# Testing replacements in a minibinder against a Knr4/Smi1-like protein

The target was a Knr4/Smi1-like domain-containing protein from the Terrabacteria group.

Target sequence: MKEWISNIFSEWEEKGDFYGGVEDEFINQLERSLNCKFPDSYRWFLKHYGGGGILGIDLTCAGYIDNSPILSETEVHRKMGLPNSYVVIWDVGEYVYCLDTSSLVNSECPVVTWDFVSKKTVLEAKDFYEFLSRKLKSALEDYED

Starting binder sequence: MTFEELQKMVESYKNNLPEDIYKEYEDYMYETFGDEEELSLEKLMEVRVFLKSIAKAVKRLRR

Structure prediction before any mutation:
């Protein structure tokens, strides 16, 4: 699954809208700031791509030296009632996709949607690779030359 | 969330944007959120959109 995702992203590298990978130590700082352990799949994504995506996929940026959209967006949502174990990975406007890091199994955790109005959680995928794979497959099916 | 907390988040982008563009975001922040020491839920929903727009501007200008 990771290999398939990597191959698709490689094919779109110049046309993709990626922020650029970040170092492990920067990710460690995000984890400490959020008090959340990131799954291995998400760490891999941030290290290689940093955020963004292709074909309308626009995952939240890890950030730079002085700032992190992952940190600020998660903290703002926490003020709106987001559980402290959730990490915002894609705010699509009407709701947000999050990692639920309270449920780490084999260094992976579910992706959920969270609705900041109703405060309801819905399971989206069993892990980040499945989530990303499914979004990519859907986006590729809709794509036409 | 306090206005001061928002202000610190916005200021963290100061070195990632041209001065004139940063000032536009800073002015908007004061106009929209500066009347409240503690931001209401309705204002937090606006903060969410506002911070995302700053991040997108940084992305475009780095490319």
């Amino acid at each position: 699954m990771k290999e398939w995702i990597s191959n698709i992203f490689s094919e779109w590298e110049e046309k993709g809208d990626f922020y650029g990978g970040v170092e492990d130590e920067f990710i460690n700082q995000l984890e400490r700031s959020l008090n959340c352990k990131f799954p291995d799949s998400y760490r891999w994504f941030l290290k290689h791509y940093g955020g963004g995506g292709i074909l309308g996929i626009d995952l939240t940026c890890a950030g730079y030296i002085d700032n992190s959209p992952i940190l600020s967006e998660t903290e703002v949502h926490r003020k709106m009632g987001l559980p402290n174990s959730y990490v915002v990975i894609w705010d699509v406007g009407e709701y947000v996709y999050c990692l639920d890091t309270s449920s780490l199994v084999n260094s992976e955790c579910p992706v959920v949607t969270w609705d900041f109005v109703s405060k309801k959680t819905v399971l989206e995928a069993k892990d980040f690779y499945e989530f990303l794979s499914r979004k990519l497959k859907s986006a590729l099916e809709d794509y036409e030359d | 969330m306090t206005f001061e907390e928002l202000q610190k988040m916005v200021e963290s982008y100061k070195n990632n944007l041209p001065e004139d563009i940063y000032k536009e975001y800073e002015d908007y922040m004061y106009e929209t959120f500066g009347d409240e020491e503690e931001l209401s839920l309705e204002k937090l929903m606006e903060v969410r959109v506002f911070l995302k727009s700053i991040a997108k501007a940084v992305k475009r200008l780095r490319r």

All structures and binding changes described here were predicted by computer, not measured.

## Lys56Asn

The first replacement, Lys56Asn, was predicted to be harmless. Lys56, in the binder's third helix, only grazed the target's Asp58, and asparagine made similarly faint contact with Asp58 and Tyr19. The positive charge apparently contributed little here. The starting sequence remained the working design.

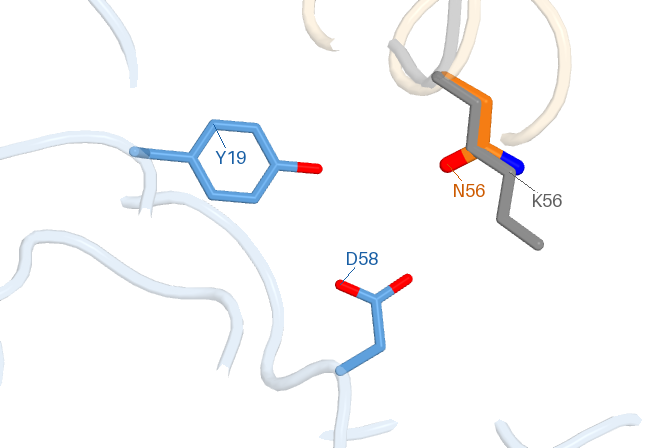
Lys56Asn near the target's Tyr19 and Asp58, with the old side chain in gray, the new one in orange and target residues in blue. Dashes in these pictures mark polar contacts in a single prediction; some don't hold up in repeat predictions, and the text doesn't count them.

## Leu44Met

Leu44Met brought no predicted change in binding and was set aside. Methionine lay against the target's Lys79 and Met80 as leucine had, suggesting that either hydrophobic side chain suited this third-helix position. Elsewhere, the binder's Glu5 gained a salt bridge to Lys79, while its Arg62 lost a hydrogen bond to the target's Tyr64.

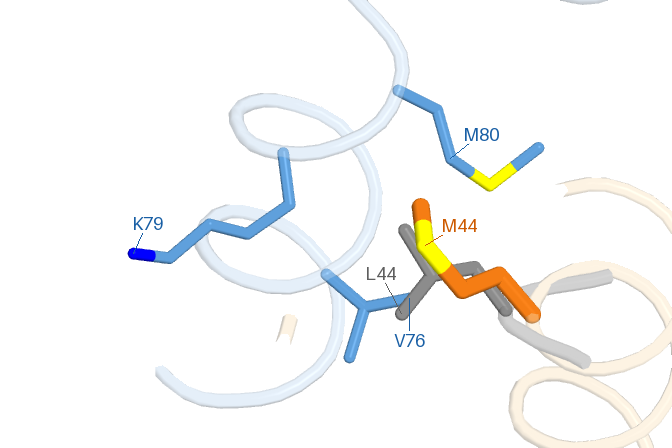
Leu44Met beside the target's Val76, Lys79 and Met80.

## Met9Phe

Met9Phe was predicted to weaken binding greatly and was discarded. From the first helix, methionine had rested against the target's Ser72 and Val76. A rigid ring may not have fitted where the flexible chain did, but the mutant could not be placed reliably on the target, so its contacts were unknown.

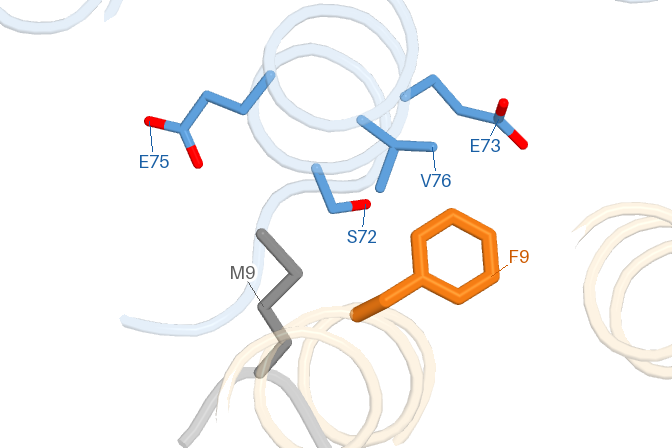
Met9Phe with the target's Ser72, Glu73, Glu75 and Val76.

## Asn16Tyr

The Asn16Tyr mutant was expected to bind about as well as the working design. This first-helix asparagine had hydrogen-bonded to Asn67 in a target loop. Tyrosine instead leaned on the neighboring Tyr64 and Asp66 and hydrogen-bonded to the latter. The exchange seemed an even one, and asparagine stayed.

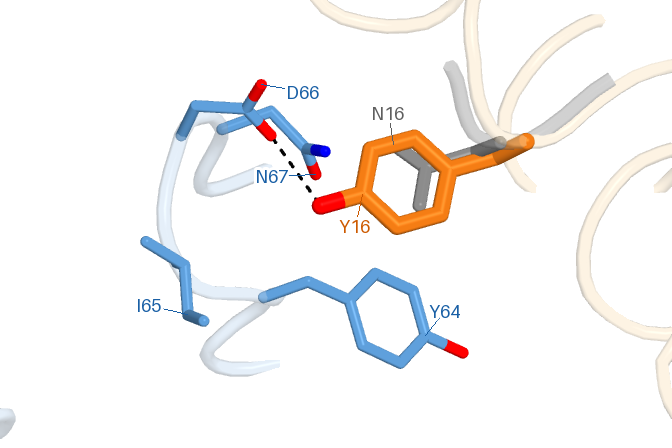
Asn16Tyr alongside the target loop from Tyr64 to Asn67.

## Tyr25Phe

Tyr25Phe was predicted to be neutral and was not kept. Neither ring made lasting contact with the target from this site in the second helix, which probably explained why removing the hydroxyl mattered so little.

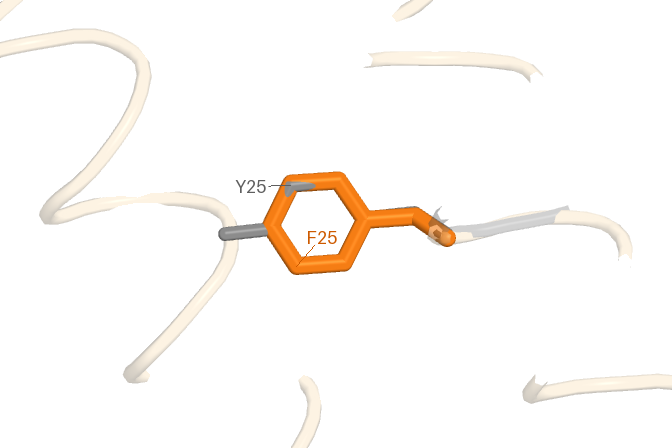
Tyr25Phe, with no target residue near enough to show.

## Arg62Ile

Arg62Ile left predicted binding about where it was. Near the end of the third helix, arginine had both rested on the target's Tyr64 and hydrogen-bonded to it. Isoleucine preserved only the packing, suggesting that the hydrogen bond was dispensable in this setting. The working design retained arginine.

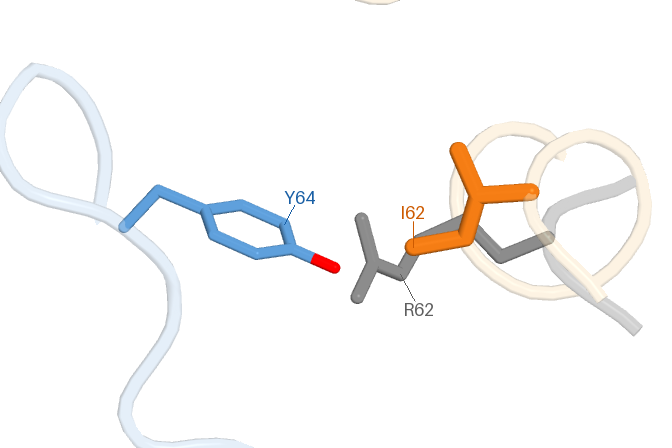
Arg62Ile next to the target's Tyr64.

## Lys59Phe

Lys59Phe was predicted to strengthen binding. The third-helix lysine had formed salt bridges with the target's Asp17 and Asp58, hydrogen-bonded to the Asp17 backbone and lain against Asp17 and Tyr19. Phenylalanine gave up the polar bonds and settled against Asp17, Phe18 and Tyr19. The binder's Glu5 also picked up a salt bridge to the target's Lys79.

Exposed salt bridges compete with water, so covering this aromatic patch with a ring may have been worth more than pairing charges. Phe59 entered the working design.

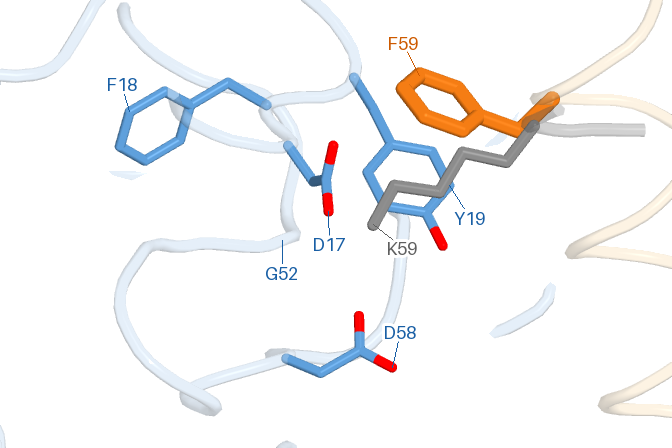
Lys59Phe among the target's Asp17, Phe18, Tyr19, Gly52 and Asp58.

## Asn16Tyr

With Phe59 in place, Asn16Tyr again gave neither a predicted gain nor a loss. As before, tyrosine traded the hydrogen bond to the target's Asn67 for one to Asp66, along with packing against Tyr64 and Asp66. The mutant was not carried forward.

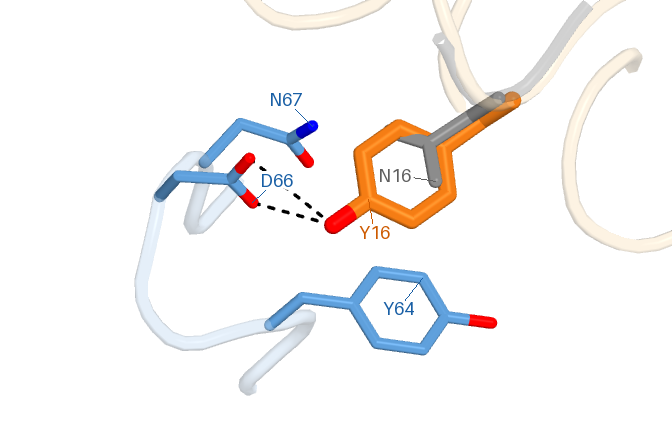
Asn16Tyr facing the target's Tyr64, Asp66 and Asn67.

## Ala55Pro

Ala55Pro was predicted to be harmless. Both small side chains sat against the target's Pro69, although the mutant lost the salt bridge between binder Glu5 and target Lys79. Proline usually strains a helix, yet no net cost appeared at this third-helix site. The working design was unchanged.

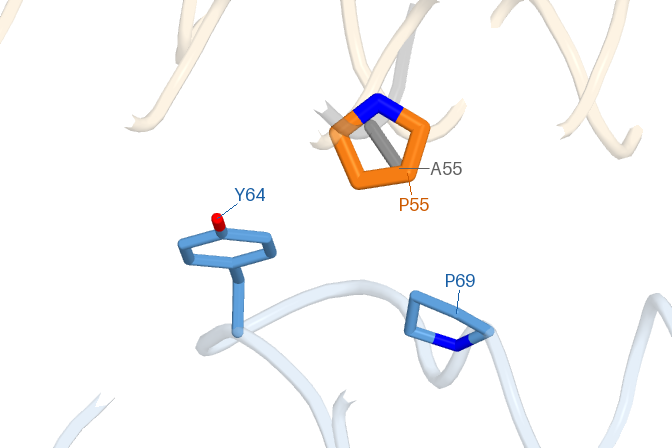
Ala55Pro near the target's Tyr64 and Pro69.

## Val49Pro

Val49Pro made no appreciable difference to predicted binding, so valine stayed. Position 49 belonged to the third helix, like much of the interface, but neither residue there touched the target consistently.

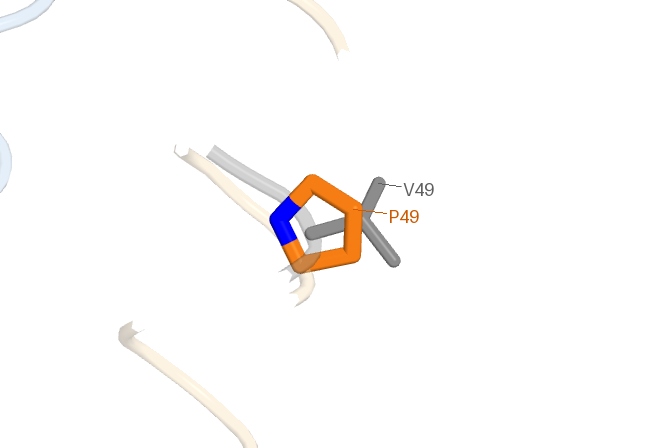
Val49Pro, with no target residue within drawing range.

## Glu5Gln + Tyr13Pro + Leu51Gln

Together, Glu5Gln + Tyr13Pro + Leu51Gln were predicted to destabilize the complex severely and were dropped. In the binder's first helix, Glu5 had paired with the target's Lys79 and Tyr13 had lain against its Asn67. Leu51, in the third helix, had only brushed the target's Val76.

The mutant had no dependable bound structure. The lost charge, a proline in the first helix or a polar group in place of leucine could each have contributed, but their effects could not be separated.

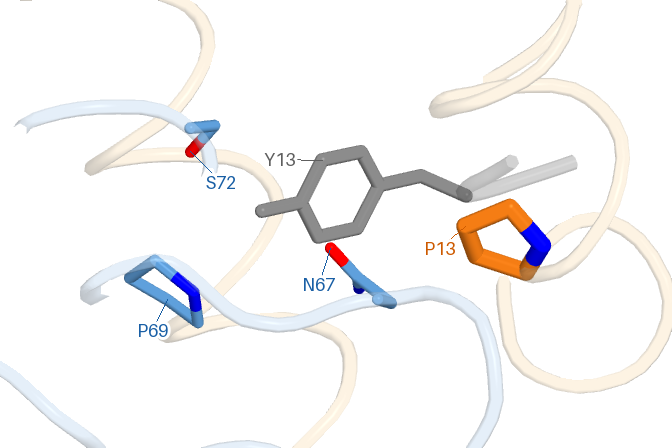
Tyr13Pro with the target's Asn67, Pro69 and Ser72.

## Met1Trp

Met1Trp produced a large predicted loss and was rejected. At the binder's N-terminus, methionine had nestled against the target's Val76 and Lys79. The mutant's placement was too uncertain to reveal new contacts. As with Met9Phe, a bulky ring may have been a poor match for the surface around Val76.

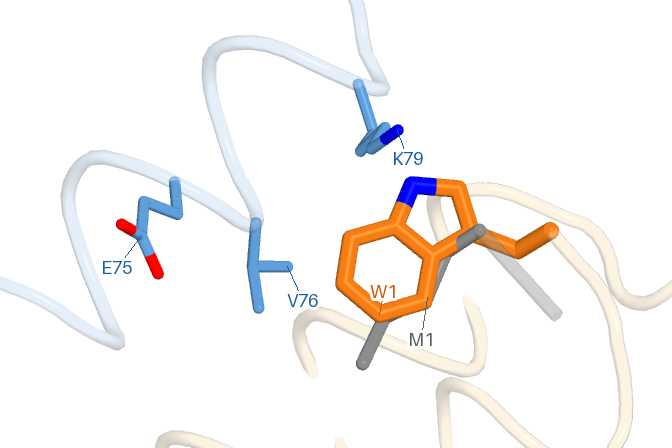
Met1Trp overlaid on the working design's pose, beside the target's Glu75, Val76 and Lys79.

## Asn16Tyr + Leu41Met + Ala55Pro

The mutant Asn16Tyr + Leu41Met + Ala55Pro was expected to be a stronger binder and became the working design. Where asparagine had hydrogen-bonded to the target's Asn67, Tyr16 lay against Tyr64 and Asn67 and bonded to Asp66. In the third helix, Met41 kept leucine's contact with the target's Met80, and Pro55 kept alanine's with its Pro69.

Asn16Tyr and Ala55Pro had each looked neutral alone, but Leu41Met was never tried by itself. The gain could therefore be credited only to the combination.

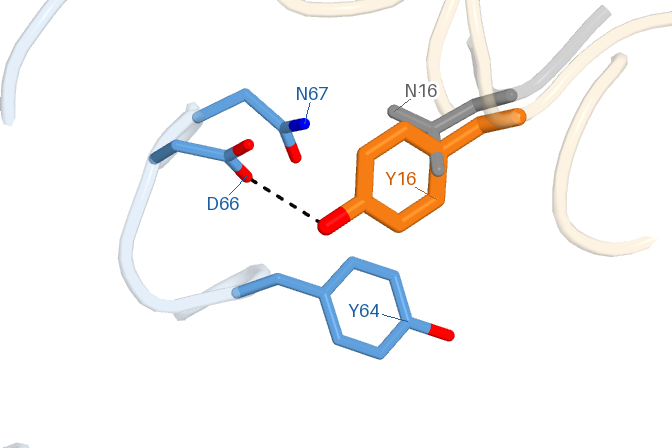
Asn16Tyr in the triple mutant, with the target's Tyr64, Asp66 and Asn67.

## Tyr16Phe + Met41Leu + Arg62Met

Tyr16Phe + Met41Leu + Arg62Met was predicted to be harmful and was not adopted. Lacking a hydroxyl, Phe16 still touched the target's Tyr64 but lost the hydrogen bond to Asp66 and the packing with Asn67. Leu41 met the target's Met80 as methionine had, while Met62 gave up arginine's hydrogen bond and merely skimmed Tyr64. A looser hold on this target loop was a plausible cause, though no single replacement could be blamed.

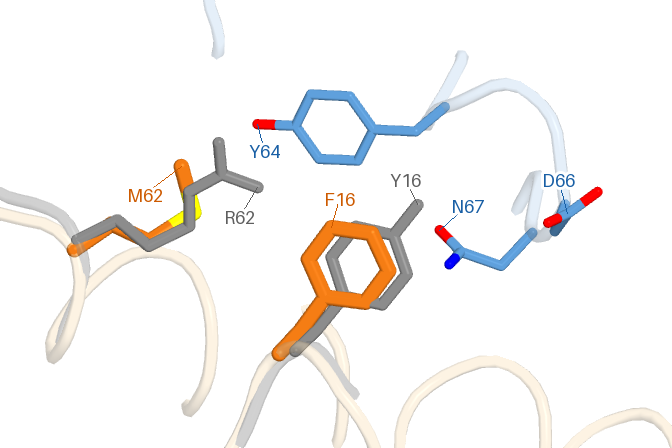
Tyr16Phe and Arg62Met around the target's Tyr64, Asp66 and Asn67.

## Val49Pro

On the design now carrying Tyr16, Met41 and Pro55, Val49Pro was predicted to stabilize the complex and was kept. The contacts did not explain why. Position 49 still had no persistent partner on the target, and the binder's Ser12 even lost its packing against the target's Asn67. Since this replacement had been neutral earlier, its effect seemed to depend on the surrounding sequence.

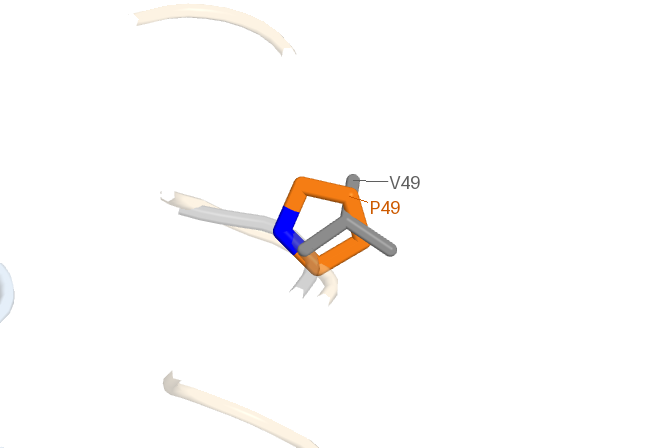
Val49Pro, with no target residue close enough to appear.

## Leu44Arg

Leu44Arg was predicted to weaken binding sharply, and leucine stayed. Arginine hydrogen-bonded to the backbone of the target's Lys79 but lost leucine's packing against Lys79 and Met80. Given that methionine had been tolerated, this site appeared to need hydrophobic contact, for which a charged side chain's hydrogen bond was a poor substitute.

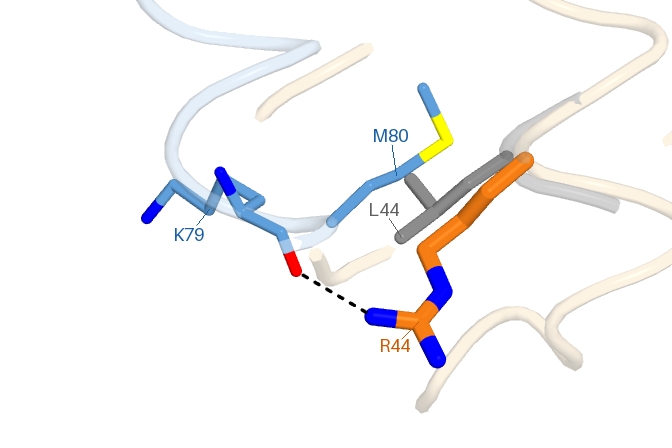
Leu44Arg beside the target's Lys79 and Met80.

## The resulting design

The best design overall carried Asn16Tyr + Leu41Met + Val49Pro + Ala55Pro + Lys59Phe. It was expected to be a far stronger binder than the starting sequence, and its interface was modelled with confidence.

Final binder sequence: MTFEELQKMVESYKNYLPEDIYKEYEDYMYETFGDEEELSMEKLMEVRPFLKSIPKAVFRLRR

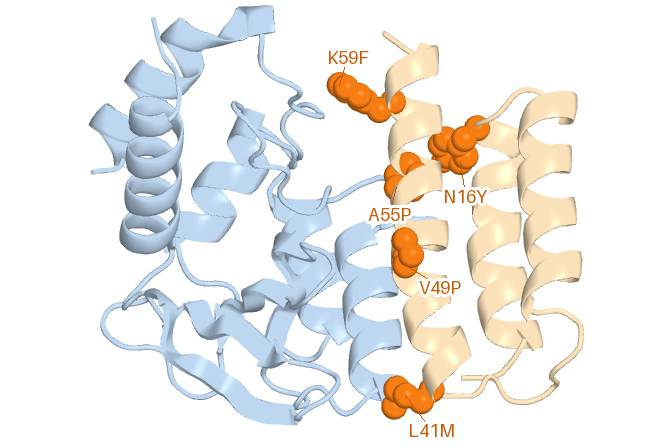
The whole final complex, with the target in pale blue, the binder in pale orange and the side chains that differ from the start as orange spheres.

## What this target wanted from a binder

The predictions favored non-aromatic hydrophobic side chains against the target helix bearing Val76, Lys79 and Met80, supplied by the binder's Met1, Met9, Met41, Leu44 and Val47. Rings suited the target's loops: phenylalanine at binder position 59 covered Phe18 and Tyr19, and tyrosine at 16, as part of a helpful combination, reached Tyr64, Asp66 and Asn67. Either alanine or proline at 55 fitted against the target's Pro69.

Other contacts persisted but were never tested by replacement. The binder's Met45 and Arg48 lay against the target's Phe116, while Arg48 formed a salt bridge with the target's Asp91 and binder Lys52 hydrogen-bonded to that residue's backbone.

The predictions argued against bulky rings at binder positions 1 and 9, arginine at 44, and the combined changes at 5, 13 and 51. Removing the hydrogen bonds at 16 and 62 together also looked risky. Prolines at 49 and 55 featured in predicted gains only alongside other replacements, so they offered no general rule for helices, but they did suggest retesting neutral changes as a design evolves.